# Substitutions in a minibinder against a Luteibacter tetratricopeptide repeat protein

The target is a tetratricopeptide repeat-containing protein from an unclassified Luteibacter, or possibly one domain of it.

Target sequence: MSTEPFVIDALRAISHDTIALVRLFEAGNYEDAAHCARRIVTLAHDARLMRVWSAAIVVQTTLARDDRAMPHPVDAGVVGLVEEVERASAALDSDSPGDDGPSPLHRESDLHITSF

Starting binder sequence: SEEEDELLEEVGQLILALAEEPPAEGIRRARRILDRFGREIPNPFARWFVREARGALDAIARRL

Co-folded model of the target and the binder:
């Protein structure tokens, strides 16, 4: 089983643009952040990363509409996009047959009994 | 999943088209697909997307 090299390259480019988007958003440069989101829309659609693609569309649409940019709802959009990019990257890493790790946050799980 | 991807493609393409030239019928259709998506795909991403995309559609609708 092997991961498609084109998807790996697309995710690398998407990750780069996501980092740039976050920096520009934090600096209040919403126009340039929207341009980053547009690039992610194109890259993700070509790679068939549909959750990343749809999240990037929401971010692009909200940032491009800047009359009262409602930065708080855009914060949730940007966070959601970041989470989906991270999830897609993790899924590619887990595409290998050696997916066998124990809890990645065992120290936190050790102290937090979440259920019965 | 294939069903999730198909619904995402349909609503995502509508939102992209509406951002450039928003017709009222397209907005109503996109909202209907979003409602169906939220009912049929009950995962955390779907709940997030429905909420955020609805907000984006509301912003587009103000241009009418």
């Amino acid at each position: 089983m092997s991961t498609e090299p084109f998807v790996i390259d697309a995710l690398r480019a998407i990750s780069h643009d996501t980092i740039a988007l976050v920096r520009l958003f934090e600096a209040g440069n919403y126009e340039d952040a929207a341009h980053c989101a547009r690039r992610i829309v194109t890259l993700a659609h070509d790679a068939r990363l549909m959750r990343v693609w749809s999240a990037a569309i929401v971010v692009q649409t909200t940032l491009a509409r800047d009359d009262r940019a409602m930065p708080h709802p855009v914060d949730a959009g940007v966070v959601g996009l970041v989470e989906e990019v991270e999830r897609a990257s993790a899924a590619l890493d887990s595409d290998s047959p050696g997916d066998d790790g124990p809890s990645p946050l065992h120290r936190e799980s050790d102290l937090h009994i979440t259920s019965f | 999943s294939e069903e999730e991807d198909e619904l995402l493609e349909e609503v995502g393409q509508l939102i992209l088209a509406l951002a450039e030239e928003p017709p009222a019928e397209g907005i109503r259709r996109a909202r209907r697909i979003l409602d169906r998506f939220g009912r049929e795909i009950p995962n955390p991403f779907a709940r997030w997307f429905v909420r955020e995309a609805r907000g984006a559609l509301d912003a587009i609708a103000r241009r009418l």

All structures and binding outcomes here are computer predictions, not measurements.

## Helix 3 and the start of helix 1

Design 1. Could you tell me whether the binder substitution E52Q gains or loses predicted affinity relative to the starting sequence?

Prediction: Neither gain nor loss. In helix 3 of the binder, E52 rests against target V58. Glutamine removes the charge, keeps that contact and also reaches target A76, without a clear benefit. The starting binder remains the parent sequence, the best so far and the basis for the next design.

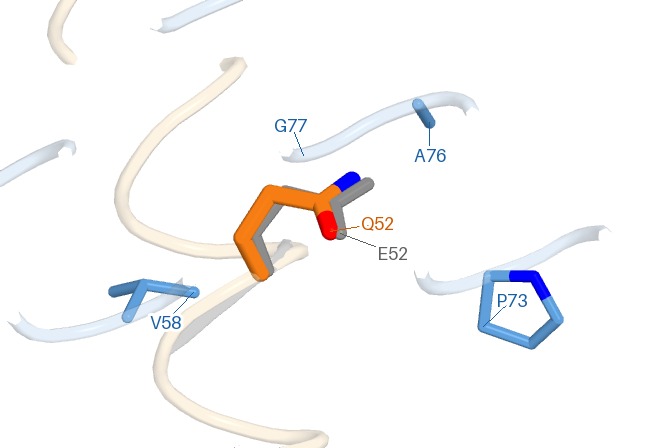
E52Q near target V58, P73, A76 and G77, with the old side chain gray, the new one orange and target residues blue. The close-ups each come from a single predicted structure, whose polar contacts are dashed; a bond that most other predictions lack is treated as absent in the text.

Design 2. Would ordering E4W give me a better binder than I have now?

Prediction: No, a worse binder is expected. Binder E4, early in helix 1, forms a salt bridge with target R51. Tryptophan cannot supply that negative charge, a plausible reason for the loss, and the variant cannot be placed reliably on the target. E4 stays.

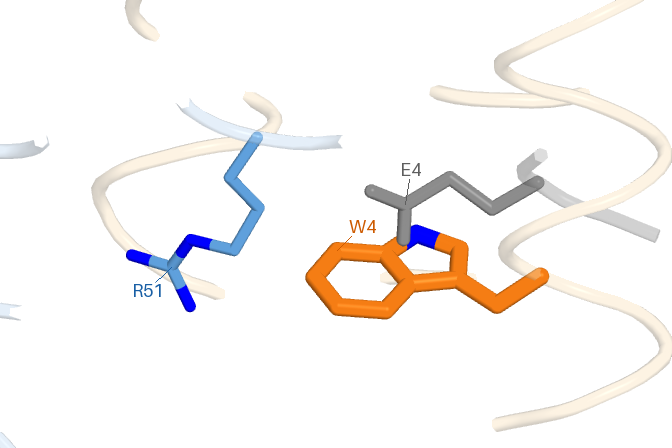
E4W beside target R51.

Design 3. Does F45M outperform the parent sequence at binding?

Prediction: No, it is modelled to underperform by a wide margin. Binder F45, in helix 3, lies against target R51 and E84. A flat ring can cover the hydrocarbon portions of these charged side chains, which flexible methionine probably does less well. No dependable binding arrangement emerges, and F45 stays.

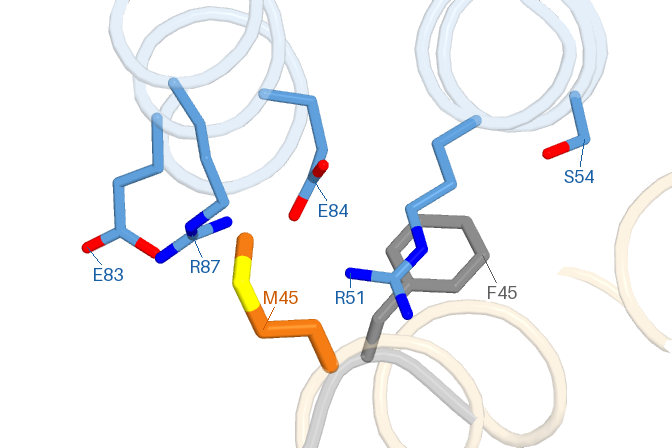
F45M laid onto the earlier design's pose, with target R51, S54, E83, E84 and R87.

Design 4. Give me a call on F45D: keep, cut, or indifferent?

Prediction: Cut; computed binding worsens sharply. Aspartate might seem a partner for target R51, but it gives up the ring's broad surface and brings a negative charge near target E84. With the variant's placement uncertain, these explanations remain inferences.

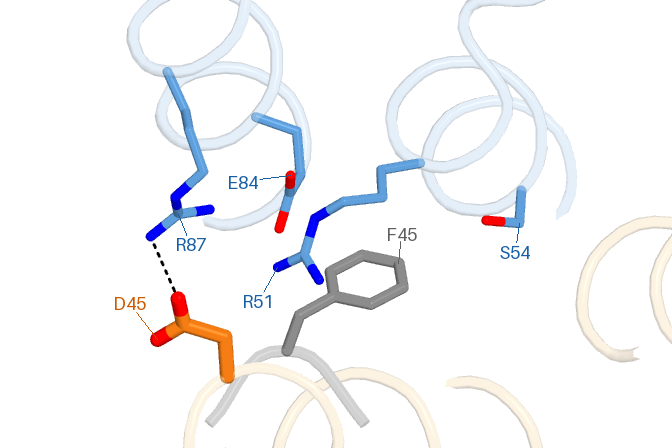
F45D with target R51, S54, E84 and R87.

Design 5. I'm curious: does A56I leave the target bound more firmly than the parent sequence does?

Prediction: Yes, more firmly in the model. Binder A56, in helix 3, touches only target T61, while isoleucine reaches both T61 and V58. Elsewhere, binder W48 gains contact with target V58, and binder I60 loses contact with target T61. A larger, branched hydrophobic side chain probably suits this patch better than a lone methyl group. A56I joins the parent sequence.

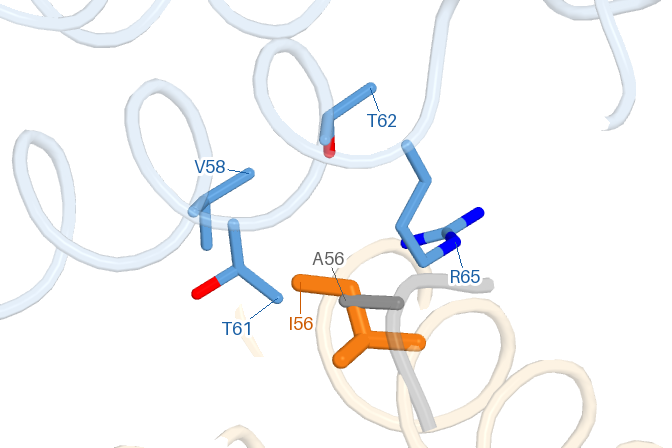
A56I with target V58, T61, T62 and R65.

## The paired faces of helices 1 and 3

Design 6. Is L8M a gain-of-affinity substitution?

Prediction: No, it greatly reduces predicted affinity. Binder L8, in helix 1, nestles against target M50 and R51. Methionine keeps those contacts and adds target S54, which binder F45 now touches too, but the salt bridge from binder E4 to target R51 disappears. The longer side chain may disturb the fit around that arginine, so extra contact need not mean improvement. L8 stays.

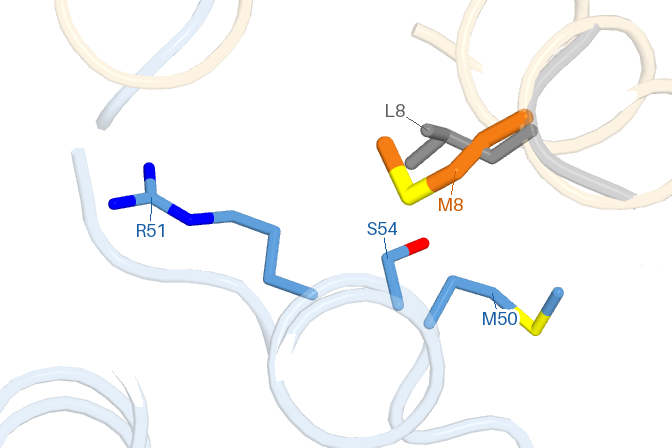
L8M with target M50, R51 and S54, the old binder laid onto the new pose.

Design 7. I'd be grateful to know whether F45Q gains or loses affinity relative to the parent sequence.

Prediction: It loses a great deal of computed affinity. Glutamine could in principle hydrogen bond with target R51 or E84, yet no trustworthy complex results. An uncharged replacement fares as poorly as aspartate, suggesting that the missing ring is the main problem. F45 is retained.

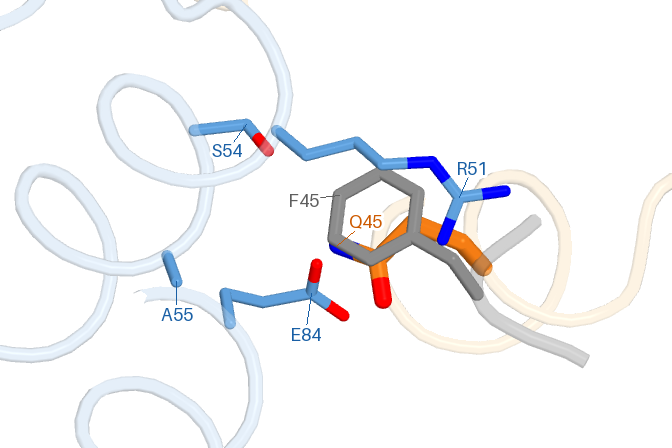
F45Q with target R51, S54, A55 and E84.

Design 8. Would ordering G12E get me a better binder?

Prediction: No, a much worse one is expected. Binder G12, in helix 1, only grazes target W53 and I57. Having no side chain, it may let the helix approach closely, whereas glutamate would push bulk and charge against a hydrophobic surface. The variant has no convincing bound position, and glycine stays.

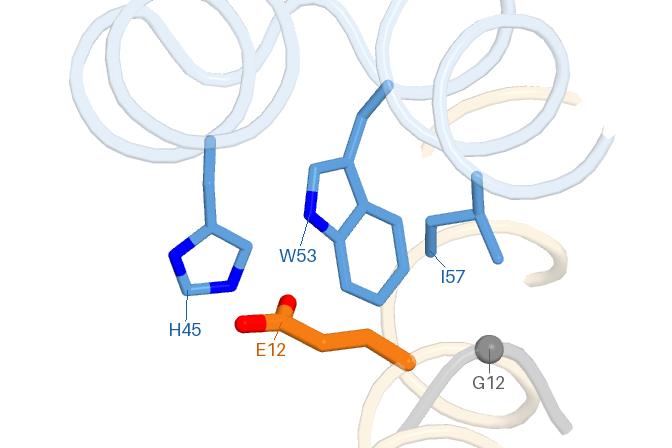
G12E laid onto the earlier design's pose, with target H45, W53 and I57.

Design 9. Does I15V bind better than the parent sequence?

Prediction: No, it underperforms in the model. Binder I15, in helix 1, leans on target I57, and so does valine. Binder E9 also gains packing against target H45. The contacts alone do not explain the decline, though a side chain shorter by one carbon may fill the space less snugly. I15 stays.

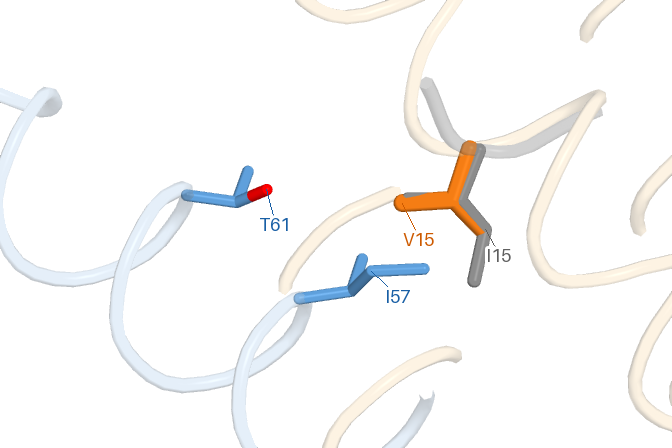
I15V with target I57 and T61.

Design 10. What is the call on F49H: keep, cut, or indifferent?

Prediction: Cut; predicted binding falls steeply. Binder F49, in helix 3, covers target S54 and V58. Histidine is also aromatic, but it is smaller and more polar, and probably a poorer partner for valine's methyl groups. The model cannot settle on how this variant binds.

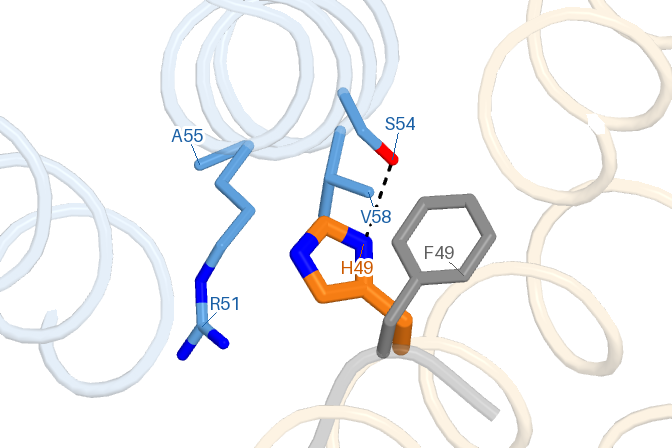
F49H with target R51, S54, A55 and V58.

Design 11. I'd appreciate your insight: with I56 now in the binder, does E52Q hold the target more firmly than the parent sequence does?

Prediction: Yes, it is expected to hold more firmly. Glutamate and glutamine both rest on target V58, so no new contact explains the gain. The same substitution was neutral alongside A56. Perhaps shedding a charge matters more once isoleucine, a helical turn away, makes the surroundings more hydrophobic. E52Q is carried forward with A56I.

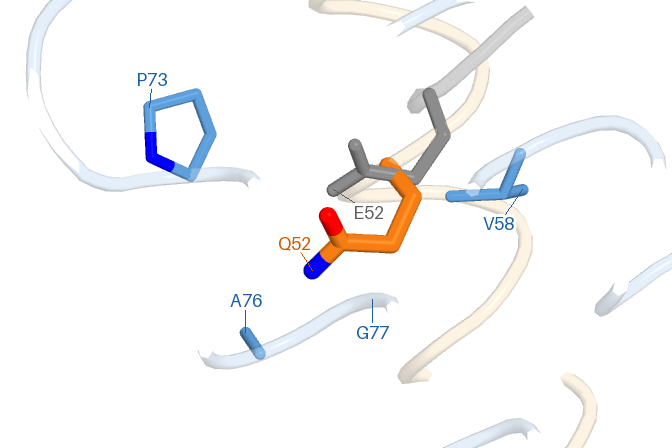
E52Q with target V58, P73, A76 and G77.

## Helix 1, the loops and the helix 3 face

Design 12. Is L16W a substitution that raises affinity?

Prediction: No, it lowers modelled affinity. Binder L16, in helix 1, meets target I57. Tryptophan keeps that contact and spreads to target R38, V41 and Q60. The wider footprint does not account for the loss, although the bulky ring may sit awkwardly among partly polar neighbours. L16 stays.

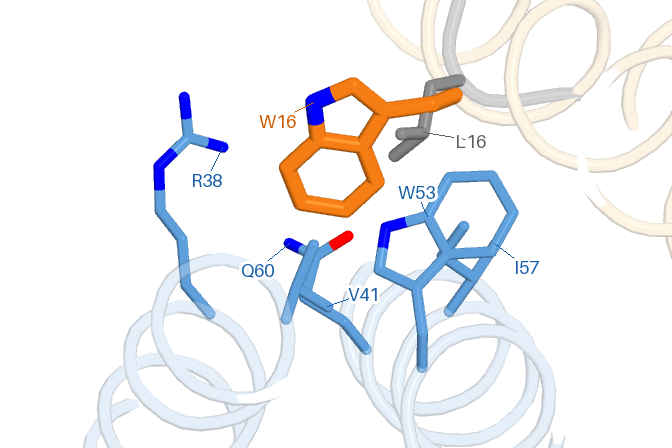
L16W with target R38, V41, W53, I57 and Q60.

Design 13. Could you tell me whether S1F gains or loses affinity against the parent sequence?

Prediction: It loses predicted affinity. At the binder's N-terminus, neither serine nor phenylalanine makes lasting contact with the target, so the interface offers no explanation. Serine can cap the start of a helix, and an exposed phenylalanine may serve the fold less well. S1 stays.

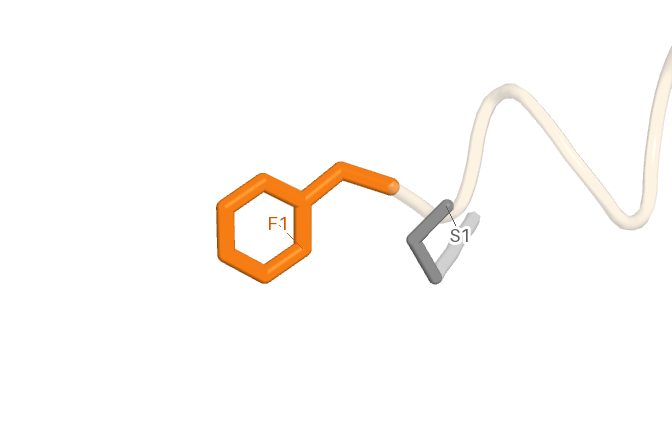
S1F, the old binder laid onto the new pose, with no target residue close enough to draw.

Design 14. Now that the parent sequence carries Q52 and I56, would ordering F45M give me a better binder?

Prediction: No, a far worse binder is expected. This time the complex can be modelled: methionine touches target R51 but loses the ring's contact with target E84. Binder I15 newly meets target T61, and the backbone of binder A59 hydrogen bonds to target R65. These additions apparently cannot make up for the ring, and F45 stays.

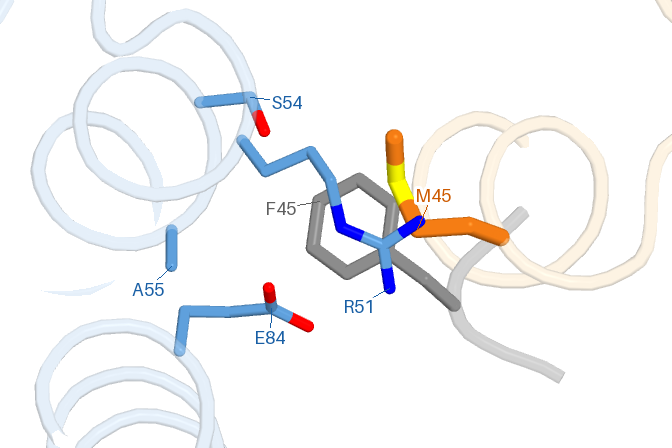
F45M with target R51, S54, A55 and E84.

Design 15. Does P23D outperform the parent sequence?

Prediction: Yes, it is computed to outperform it by a wide margin. Position 23 lies in a binder loop, and neither proline nor aspartate has a persistent target contact, so contacts do not explain the result. Aspartate might relax the loop or stabilize a neighbouring helix end, but that is conjecture. P23D joins Q52 and I56 in the parent sequence.

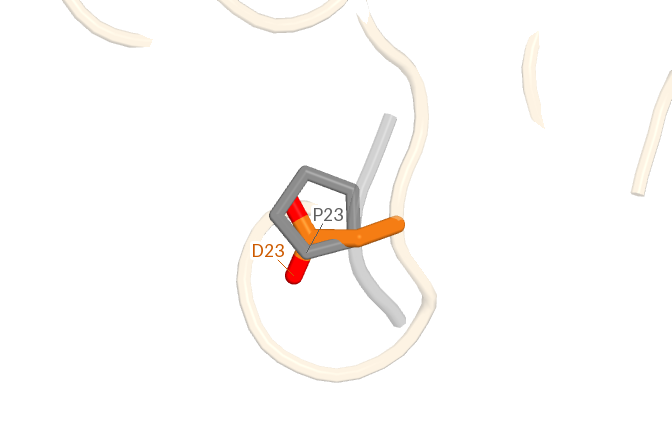
P23D, with no target residue near enough to draw.

Design 16. And I56V: keep, cut, or indifferent?

Prediction: Indifferent; modelled binding is about flat. Valine still touches target V58 but no longer reaches T61, and binder W48 also loses its contact with target V58. Those lost contacts therefore seem dispensable. What isoleucine and valine share, and alanine lacks, is a branched side chain that reaches target V58. The parent sequence keeps I56.

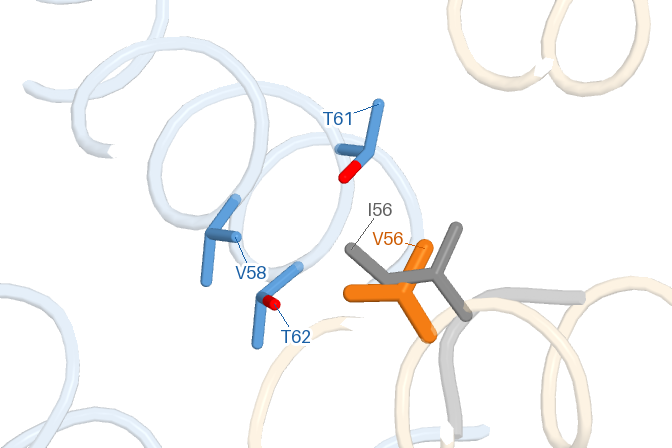
I56V with target V58, T61 and T62.

Design 17. I'm curious whether F45Y leaves the target more firmly bound than the parent sequence does.

Prediction: No, about as firmly in the model. Tyrosine preserves the packing against target R51 and E84, and adds hydrogen bonds to target S54 and the backbone of target R51 and A55. These may only repay the cost of taking its hydroxyl out of water. The ring appears to be what counts, and F45 stays.

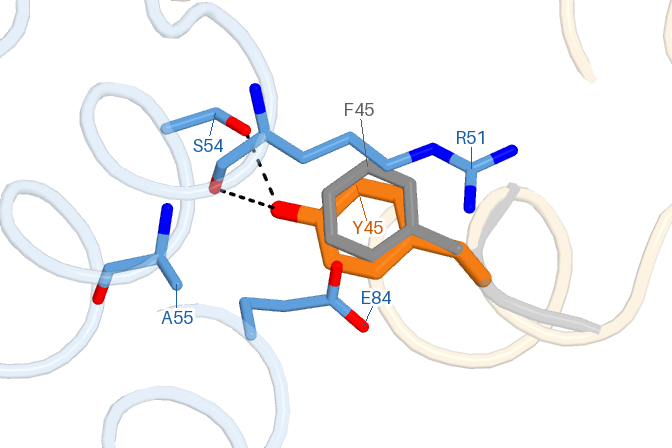
F45Y with target R51, S54, A55 and E84.

Design 18. Is F45L a gain-of-affinity substitution?

Prediction: No, predicted affinity drops greatly. Leucine touches target R51 but not E84, while binder E9 shifts its packing from target H45 to W53. As with methionine, hydrophobicity alone seems unable to stand in for an aromatic ring. F45 is retained.

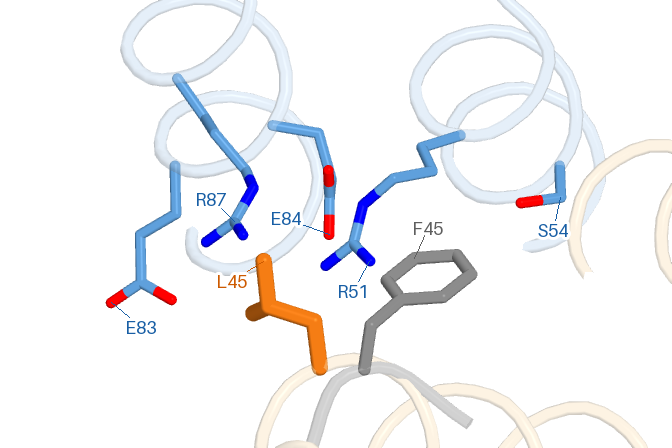
F45L with target R51, S54, E83, E84 and R87.

## What the target asks of a binder

The best design carries P23D, E52Q and A56I. It is predicted to bind far better than the starting sequence, with a confidently modelled interface.

Final binder sequence: SEEEDELLEEVGQLILALAEEPDAEGIRRARRILDRFGREIPNPFARWFVRQARGILDAIARRL

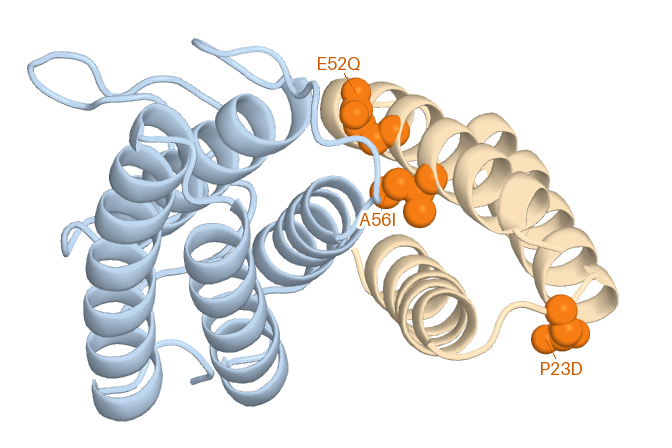
The whole final complex, with the target pale blue, the binder pale orange and side chains that differ from the start shown as orange spheres.

On binder helix 3, the predictions favor an aromatic ring at position 45, either phenylalanine or tyrosine, against target R51 and E84. Target V58 gathers binder W48, F49, Q52 and I56 around it. Here the preference is for phenylalanine over histidine at 49, a branched hydrophobic residue at 56 and, with I56 present, neutral glutamine at 52.

On binder helix 1, they favor glutamate at 4 to pair with target R51, leucine at 8 against target M50 and R51, glycine at 12, and isoleucine at 15 and leucine at 16 against target I57. Binder E9, which pairs with target H45 and R48, also belongs to the interface, as do binder D5, Q13 and A59, but like W48 these are never varied. Away from the target, aspartate is strongly favored over proline at 23, and serine over phenylalanine at 1.

The predictions argue against removing the ring at binder position 45, putting glutamate at 12, shortening I15, or replacing E4 or L16 with tryptophan. They also caution against choosing a substitution just because it touches more of the target: both L8M and L16W do so, and both are expected to bind worse.